Student: How does this starting minibinder sit on its target, a four-helix bundle protein from a Chloroflexota bacterium?

Target: MYQKALFLYDLTWEDCGHLLKDRRGKEVAAQLIRSVGAISANIEEGYGRGYGKDYAYRLRIAQGEARESRGWYWRGRKLLPAEVLDHRLKLLSEIVAMLVPNIKKQRNYKSK

Starting binder: MSDEELAALARELTEKLVKAGSRGEFFAVFREAERNRAFVRWVRRLAREGALSSLEPLARDFVKAFLRFRVRQGEGEYRPALLQ

The two are predicted to dock like this:
């Protein structure tokens, strides 16, 4: 999940170059940079805070950011090639799918 | 062998990155590309000639990711604390 989030950020960076060519894409680009960047950033912060509920909390935030990122990609759909959009949405879906079991595992972790 | 075939391979490999189920599977995609000498020569030629923009989007995505992967090999693991 973490490596996919980093890969996605580099892709989003390039996608924002295309979005910024149209004034209507400006807001979408700004939101994507923030929300996609927050996926990996929250995983990093959760890892630094330790195991269990604190990590699960940060992973839940990362999941929310991944779902939000799917929304912003969809909002920008007319400014991106269809195959690019499809690829990004699938990648985000895979990130969400990998976060779900990790959140569950960390919520069940006993920190004593 | 052909540029068209190599671009099709790049598209295939970027889809494999989406499907990778582990860190090991994720990096294995880059290792597969690295072992293909024709692919490596093609990417080097594209980078040298500044021709990455001529690629279709999904093939370009992989080629750029592959170039970043090769740079990071000289710097060690990306985010090592999370990769242990």

Tutor: It lies across the target's helices. Binder Leu17, Phe26 and Ala65 gather around target Phe7, while binder Val18 and Leu58 pack along the stretch from target Glu83 to Leu91. Binder Asp61, Lys64 and Arg68 form salt bridges with target Arg88, Glu14 and Asp10, respectively. All structures and binding effects here are computed, and none has been tested experimentally.

Student: With that design as the incumbent, is binding worse or better with L17F?

Tutor: Far worse, by prediction. Leu17, in the binder's first helix, packs against target Phe7, but this variant has no reliable placement. Phenylalanine is also hydrophobic, so its shape may be the problem.

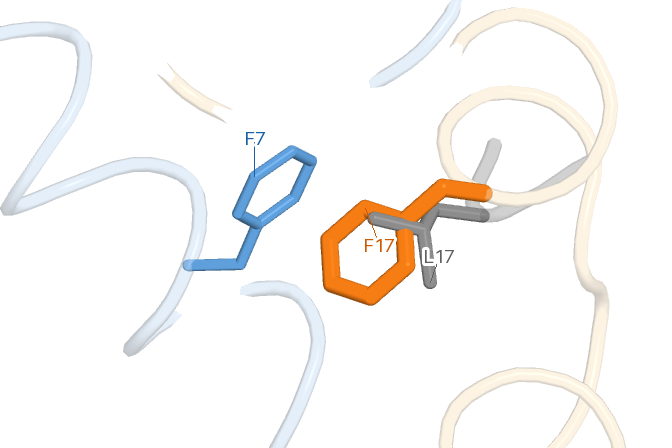
L17F on the incumbent's pose near target Phe7, with the old side chain gray, the new one orange and target residues blue. The close-ups each come from a single predicted structure, whose polar contacts are dashed; a bond that most other predictions lack is treated as absent in the text.

Student: Could Y78F weaken the interaction?

Tutor: Unlikely; it should stay similar. Tyr78, in the binder's fifth helix, rests on target Leu6. Phenylalanine lacks the hydroxyl and keeps no steady contact, suggesting that this touch matters little. The incumbent stays.

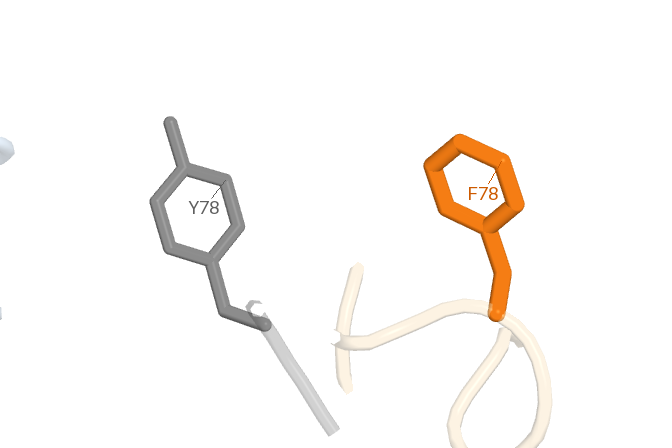
Y78F, with no target residue close enough to draw.

Student: Tell me if L17A compromises binding.

Tutor: Yes, predicted binding is severely compromised, and no dependable pose emerges. Alanine is probably too short to fill leucine's space against target Phe7.

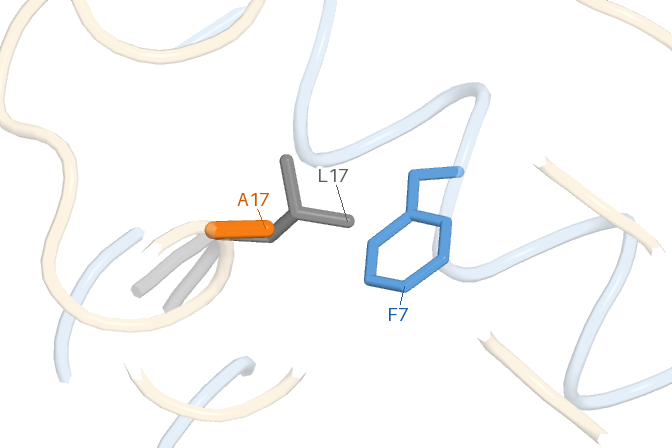
L17A on the incumbent's pose, beside target Phe7.

Student: Does L58K strengthen the binder's hold?

Tutor: No, modelled binding gets much weaker. Leu58, in the binder's fourth helix, lies against target Glu83, Val84 and His87. Lysine could in principle pair with Glu83, but the variant's placement is uncertain. Partly burying a charge may cost too much.

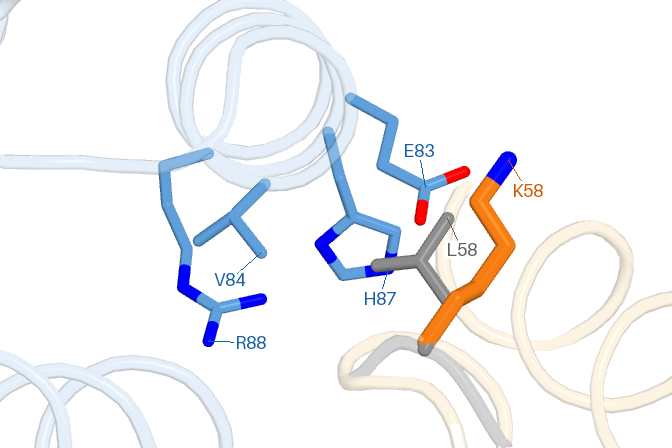
L58K on the incumbent's pose, with target Glu83, Val84, His87 and Arg88.

Student: Is binding worse or better with G76E+L83R?

Tutor: Better, as predicted, and this variant becomes the incumbent. Both positions lie in the binder's fifth helix and make no steady target contact before or after, so contacts don't explain the gain. Replacing glycine might steady the helix, but neither edit can be credited alone.

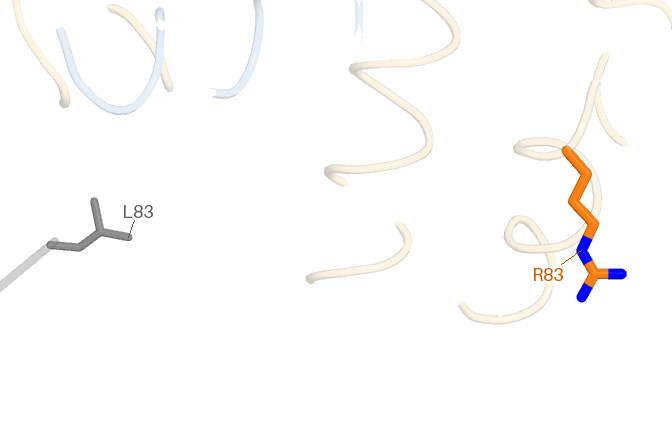
The binder's L83R edit, with no target residue near enough to show.

Student: Could V18H+A65V weaken the interaction?

Tutor: Yes, it likely weakens it greatly. Binder Val18 packs on target His87, Lys90 and Leu91, and its backbone hydrogen-bonds to target Lys4. Binder Ala65, in the fourth helix, meets target Phe7. The variant finds no convincing pose; either larger side chain could crowd its site.

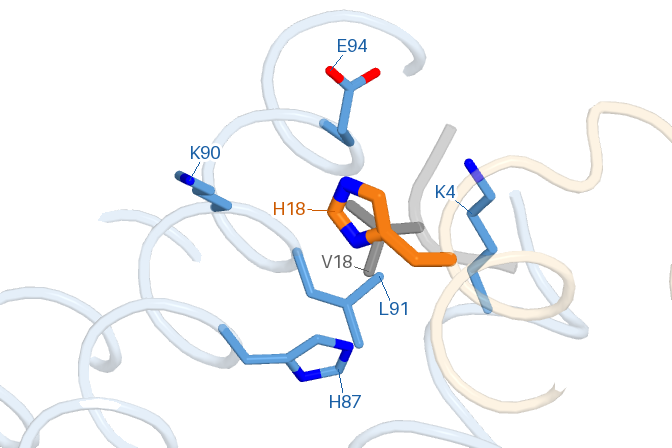
V18H among target Lys4, His87, Lys90, Leu91 and Glu94.

Student: Tell me if K19E compromises binding.

Tutor: No, predicted binding is intact. Lys19, in the binder's first helix, only grazes target Lys4, whereas glutamate forms a salt bridge with target Lys90. Exposed charge pairs often gain little over contact with water, which may explain the even result. The edit isn't kept.

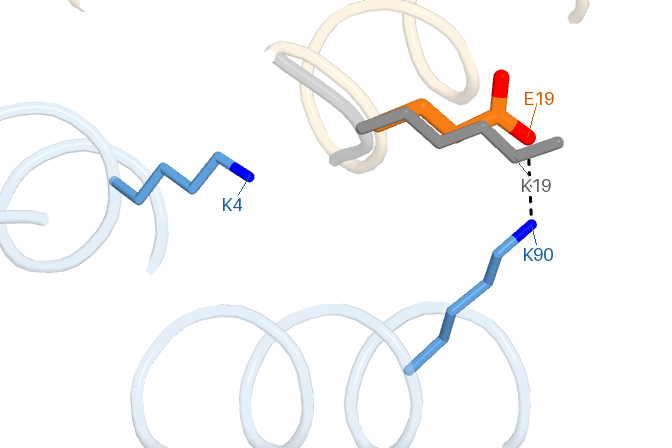
K19E with target Lys4 and Lys90.

Student: Does F26N+P57K strengthen the hold on the target?

Tutor: No, it is expected to get far weaker. Phe26, in the binder's second helix, covers target Gln3, Lys4 and Phe7, and Pro57, in its fourth, rests on target Val84. Both edits trade nonpolar packing for polar groups, and either could account for the variant's failure to settle into a credible pose.

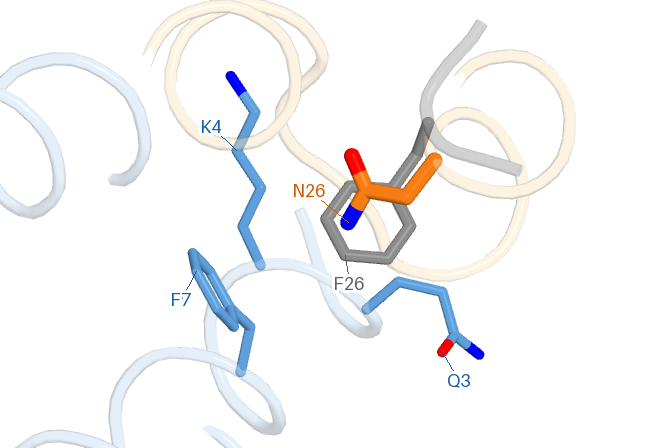
F26N on the incumbent's pose, near target Gln3, Lys4 and Phe7.

Student: Is binding worse or better with L17A+D61F?

Tutor: Much worse in the prediction, with no trustworthy pose. Binder Asp61 packs on target Leu11 and pairs with target Arg88, a salt bridge phenylalanine cannot make. But L17A was already very damaging alone, so the cost of D61F is unknown.

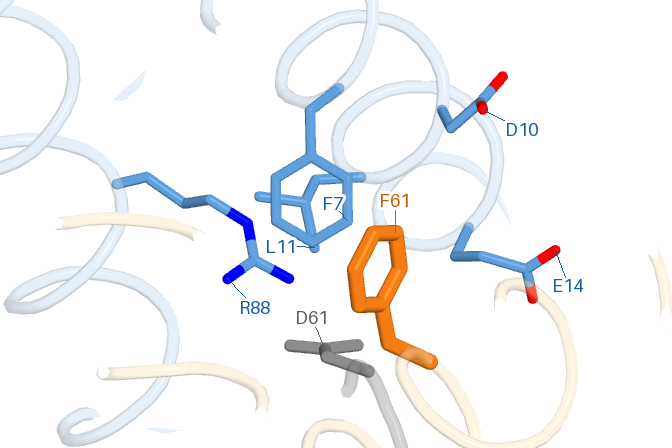
D61F with target Phe7, Asp10, Leu11, Glu14 and Arg88.

Student: Could K19Q+K64W weaken the interaction?

Tutor: Yes, it likely weakens it a great deal. Binder Gln19 brushes target Lys4 much as lysine did. In the fourth helix, binder Trp64 lies against target Glu14 but cannot replace lysine's salt bridge to it. That lost charge pairing is the likelier cause, though the edits aren't separated.

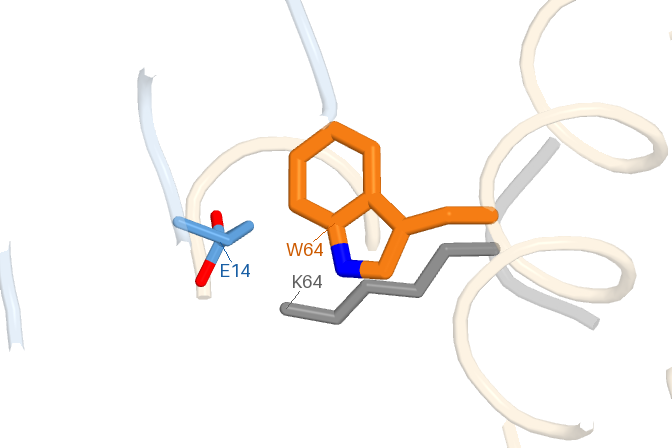
K64W beside target Glu14.

Student: Tell me if L17W compromises binding.

Tutor: Yes, computed binding suffers badly, and the pose is unresolved. Tryptophan probably overfills the space by target Phe7. With smaller and larger replacements both faring poorly, the site seems to need leucine's shape.

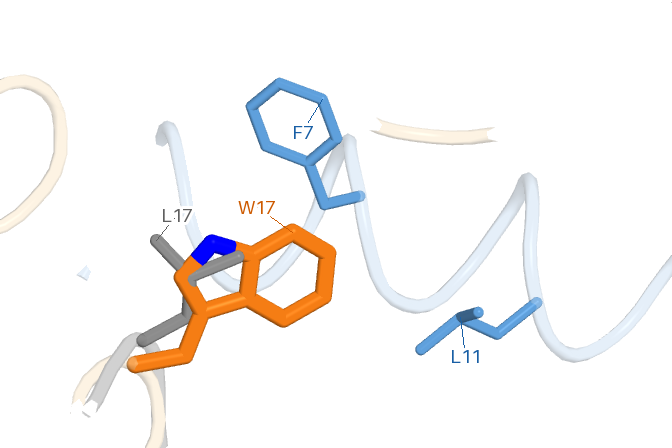
L17W near target Phe7 and Leu11.

Student: Does T14N strengthen the binder's hold?

Tutor: Yes, it is predicted to strengthen binding. Thr14, in the binder's first helix, hydrogen-bonds to target His87. Asparagine keeps a hydrogen bond and also packs against that histidine, plausibly because its flat amide reaches farther. T14N joins G76E+L83R in the new incumbent.

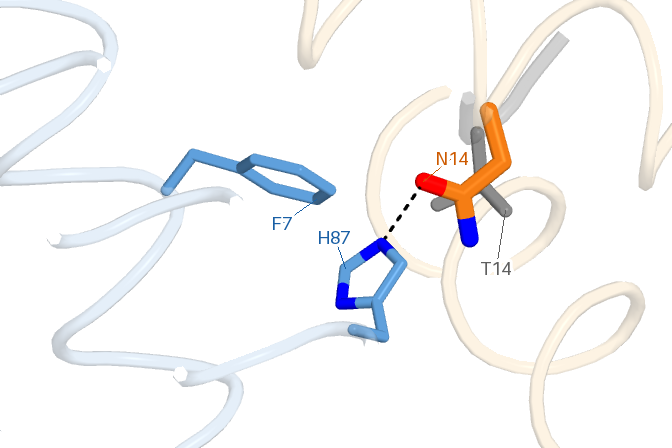
T14N with target Phe7 and His87.

Student: Is binding worse or better with L17F+K19N?

Tutor: Far worse, according to the modelling. Binder Phe17 does pack on target Phe7 here, and binder Asn19 skims target Lys4 as lysine did. These contacts don't explain the drop, but L17F's earlier result makes it the main suspect.

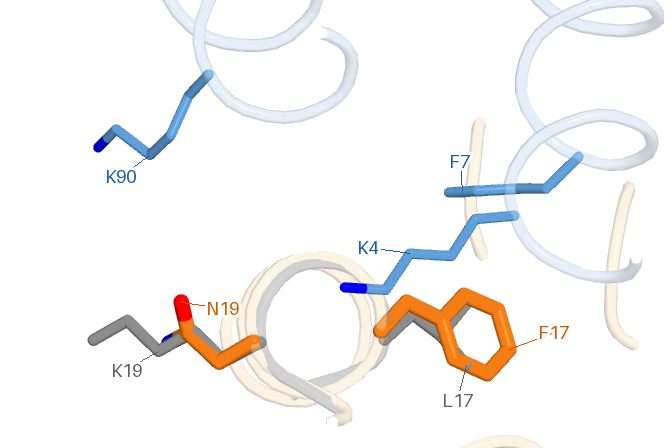
L17F+K19N with target Lys4, Phe7 and Lys90.

Student: Could R11H weaken the interaction?

Tutor: Unlikely; it should stay about the same. In the incumbent, Arg11 of the binder's first helix forms a salt bridge with target Glu83. The shorter, mostly neutral histidine makes no lasting target contact, so that bridge appears dispensable. With no gain, Arg11 stays.

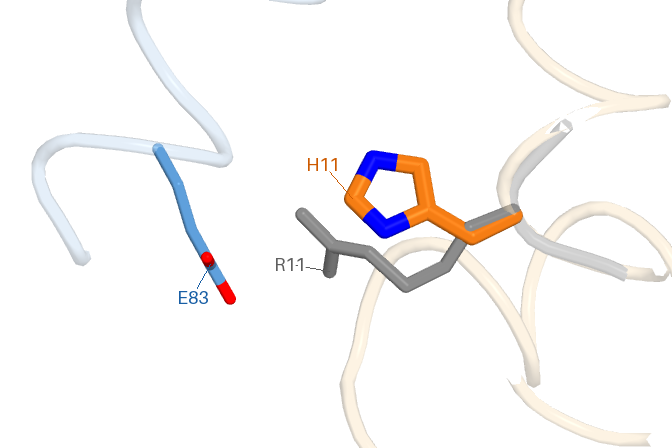
R11H and target Glu83.

Student: Tell me if V18Y+G21A compromises binding.

Tutor: Yes, predicted binding is compromised. Binder Tyr18 keeps valine's backbone bond to target Lys4 and its packing on target His87, Lys90 and Leu91. Binder Ala21, in a loop, is as marginal against target Met98 as glycine was. The contacts leave the loss unexplained; the ring may fit awkwardly, or the loop may need glycine's flexibility.

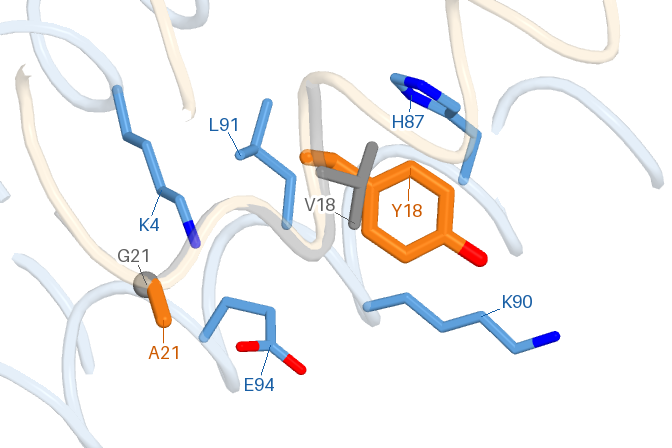
V18Y+G21A with target Lys4, His87, Lys90, Leu91 and Glu94.

Student: Does L58F strengthen the hold on the target?

Tutor: No, modelled binding gets far weaker. The incumbent's Leu58 packs on target Glu83 and His87. Phenylalanine reaches target Val84 too, but binder Pro57 loses its own contact with Val84. Binder Glu56 also moves away from the like-charged Glu83, which apparently doesn't compensate. The ring may be pushing its neighbors off the surface.

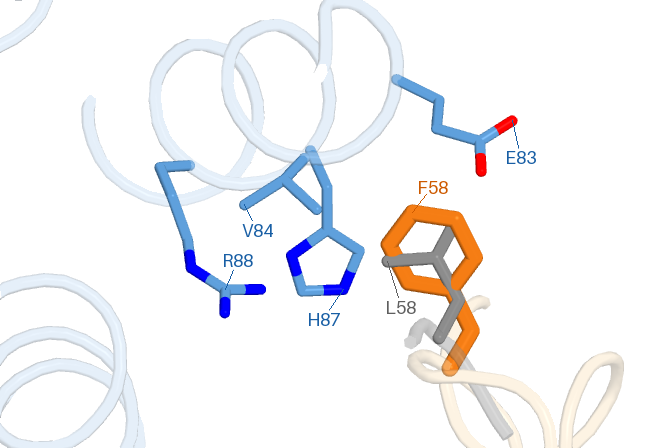
L58F against target Glu83, Val84, His87 and Arg88.

Student: Is binding worse or better with L17F+L58F?

Tutor: Much worse, by prediction, with no well-defined pose. The binder's leucines against target Phe7 and His87 both become rigid rings. Each edit was very costly alone, and neither rescues the other.

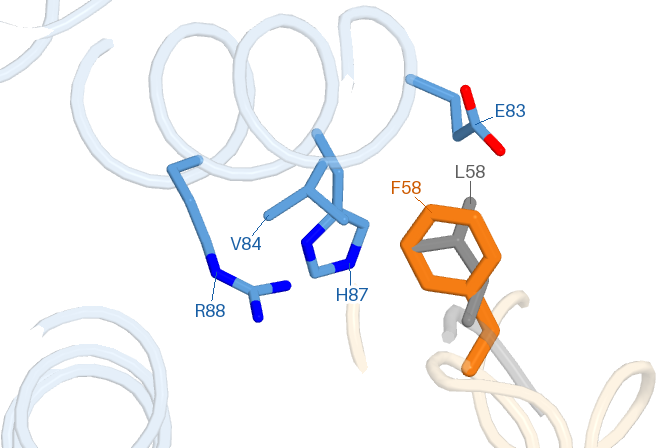
The L58F edit of this pair, with target Glu83, Val84, His87 and Arg88.

Student: Could F26R weaken the interaction?

Tutor: Yes, it likely weakens it sharply. Binder Phe26 packs on target Gln3, Lys4 and Phe7, while arginine only grazes Gln3 and Phe7. Binder Phe27 also loses target Gln3, and binder Val18 loses target Leu91. A new salt bridge from binder Arg60 to target Glu14 doesn't offset this, suggesting that the nonpolar ring supports the surrounding packing.

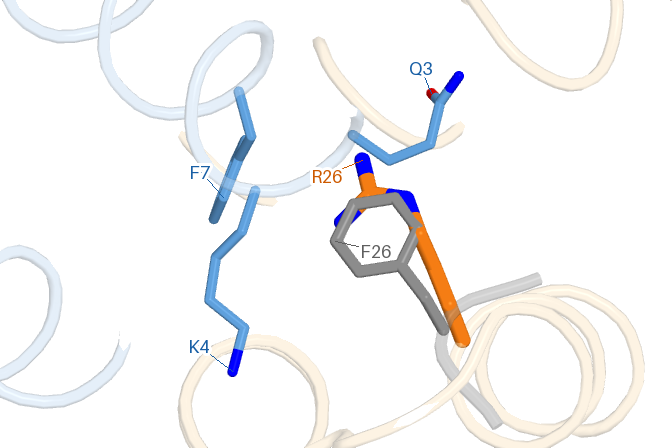
F26R near target Gln3, Lys4 and Phe7.

Student: Tell me if R11F+L17F compromises binding.

Tutor: Yes, heavily, in the prediction. Binder Phe11 gives up arginine's bridge to target Glu83. Binder Phe17 still meets target Phe7, but binder Val18 slips off target Leu91. Since R11H lost the same bridge with little effect, L17F is the more probable cause.

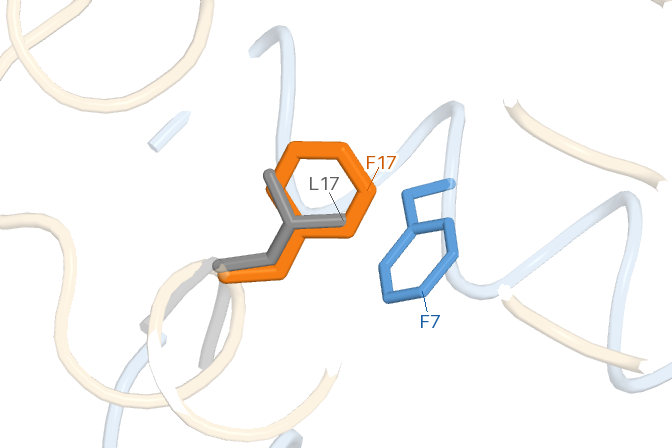
The L17F edit of this pair, beside target Phe7.

Student: Which design comes out best, and what does this target want from a binder?

Tutor: The best carries T14N+G76E+L83R. It is predicted to bind far better than the start, with a confidently modelled interface.

Final binder: MSDEELAALARELNEKLVKAGSRGEFFAVFREAERNRAFVRWVRRLAREGALSSLEPLARDFVKAFLRFRVRQGEEEYRPALRQ

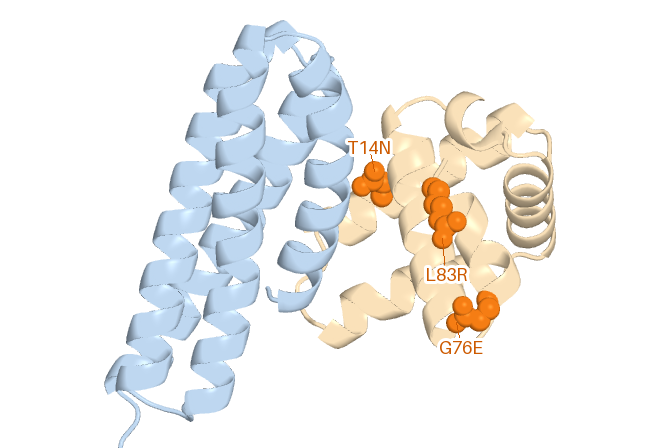
The final complex, with the target pale blue, the binder pale orange and side chains that differ from the start as orange spheres.

Tutor: The predictions favor closely fitted nonpolar side chains at two patches. Around target Phe7, they favor leucine at binder position 17 and phenylalanine at 26. Around target His87, they favor leucine at binder position 58, with asparagine at 14 supplying both a hydrogen bond and packing. Compact Val18 and Ala65 look worth keeping, though they were only changed in paired edits.

The favored design also sets binder Asp61, Lys64 and Arg68 against target Arg88, Glu14 and Asp10, although no variant isolates those bridges. It retains G76E+L83R away from the interface. Binder positions 11, 19 and 78 each tolerate the one edit tested alone there.

The predictions argue against shrinking Leu17, putting aromatic rings at binder positions 17 or 58, and placing a positive charge at 26 or 58. Here, an extra contact seems to help only when the surrounding fit survives.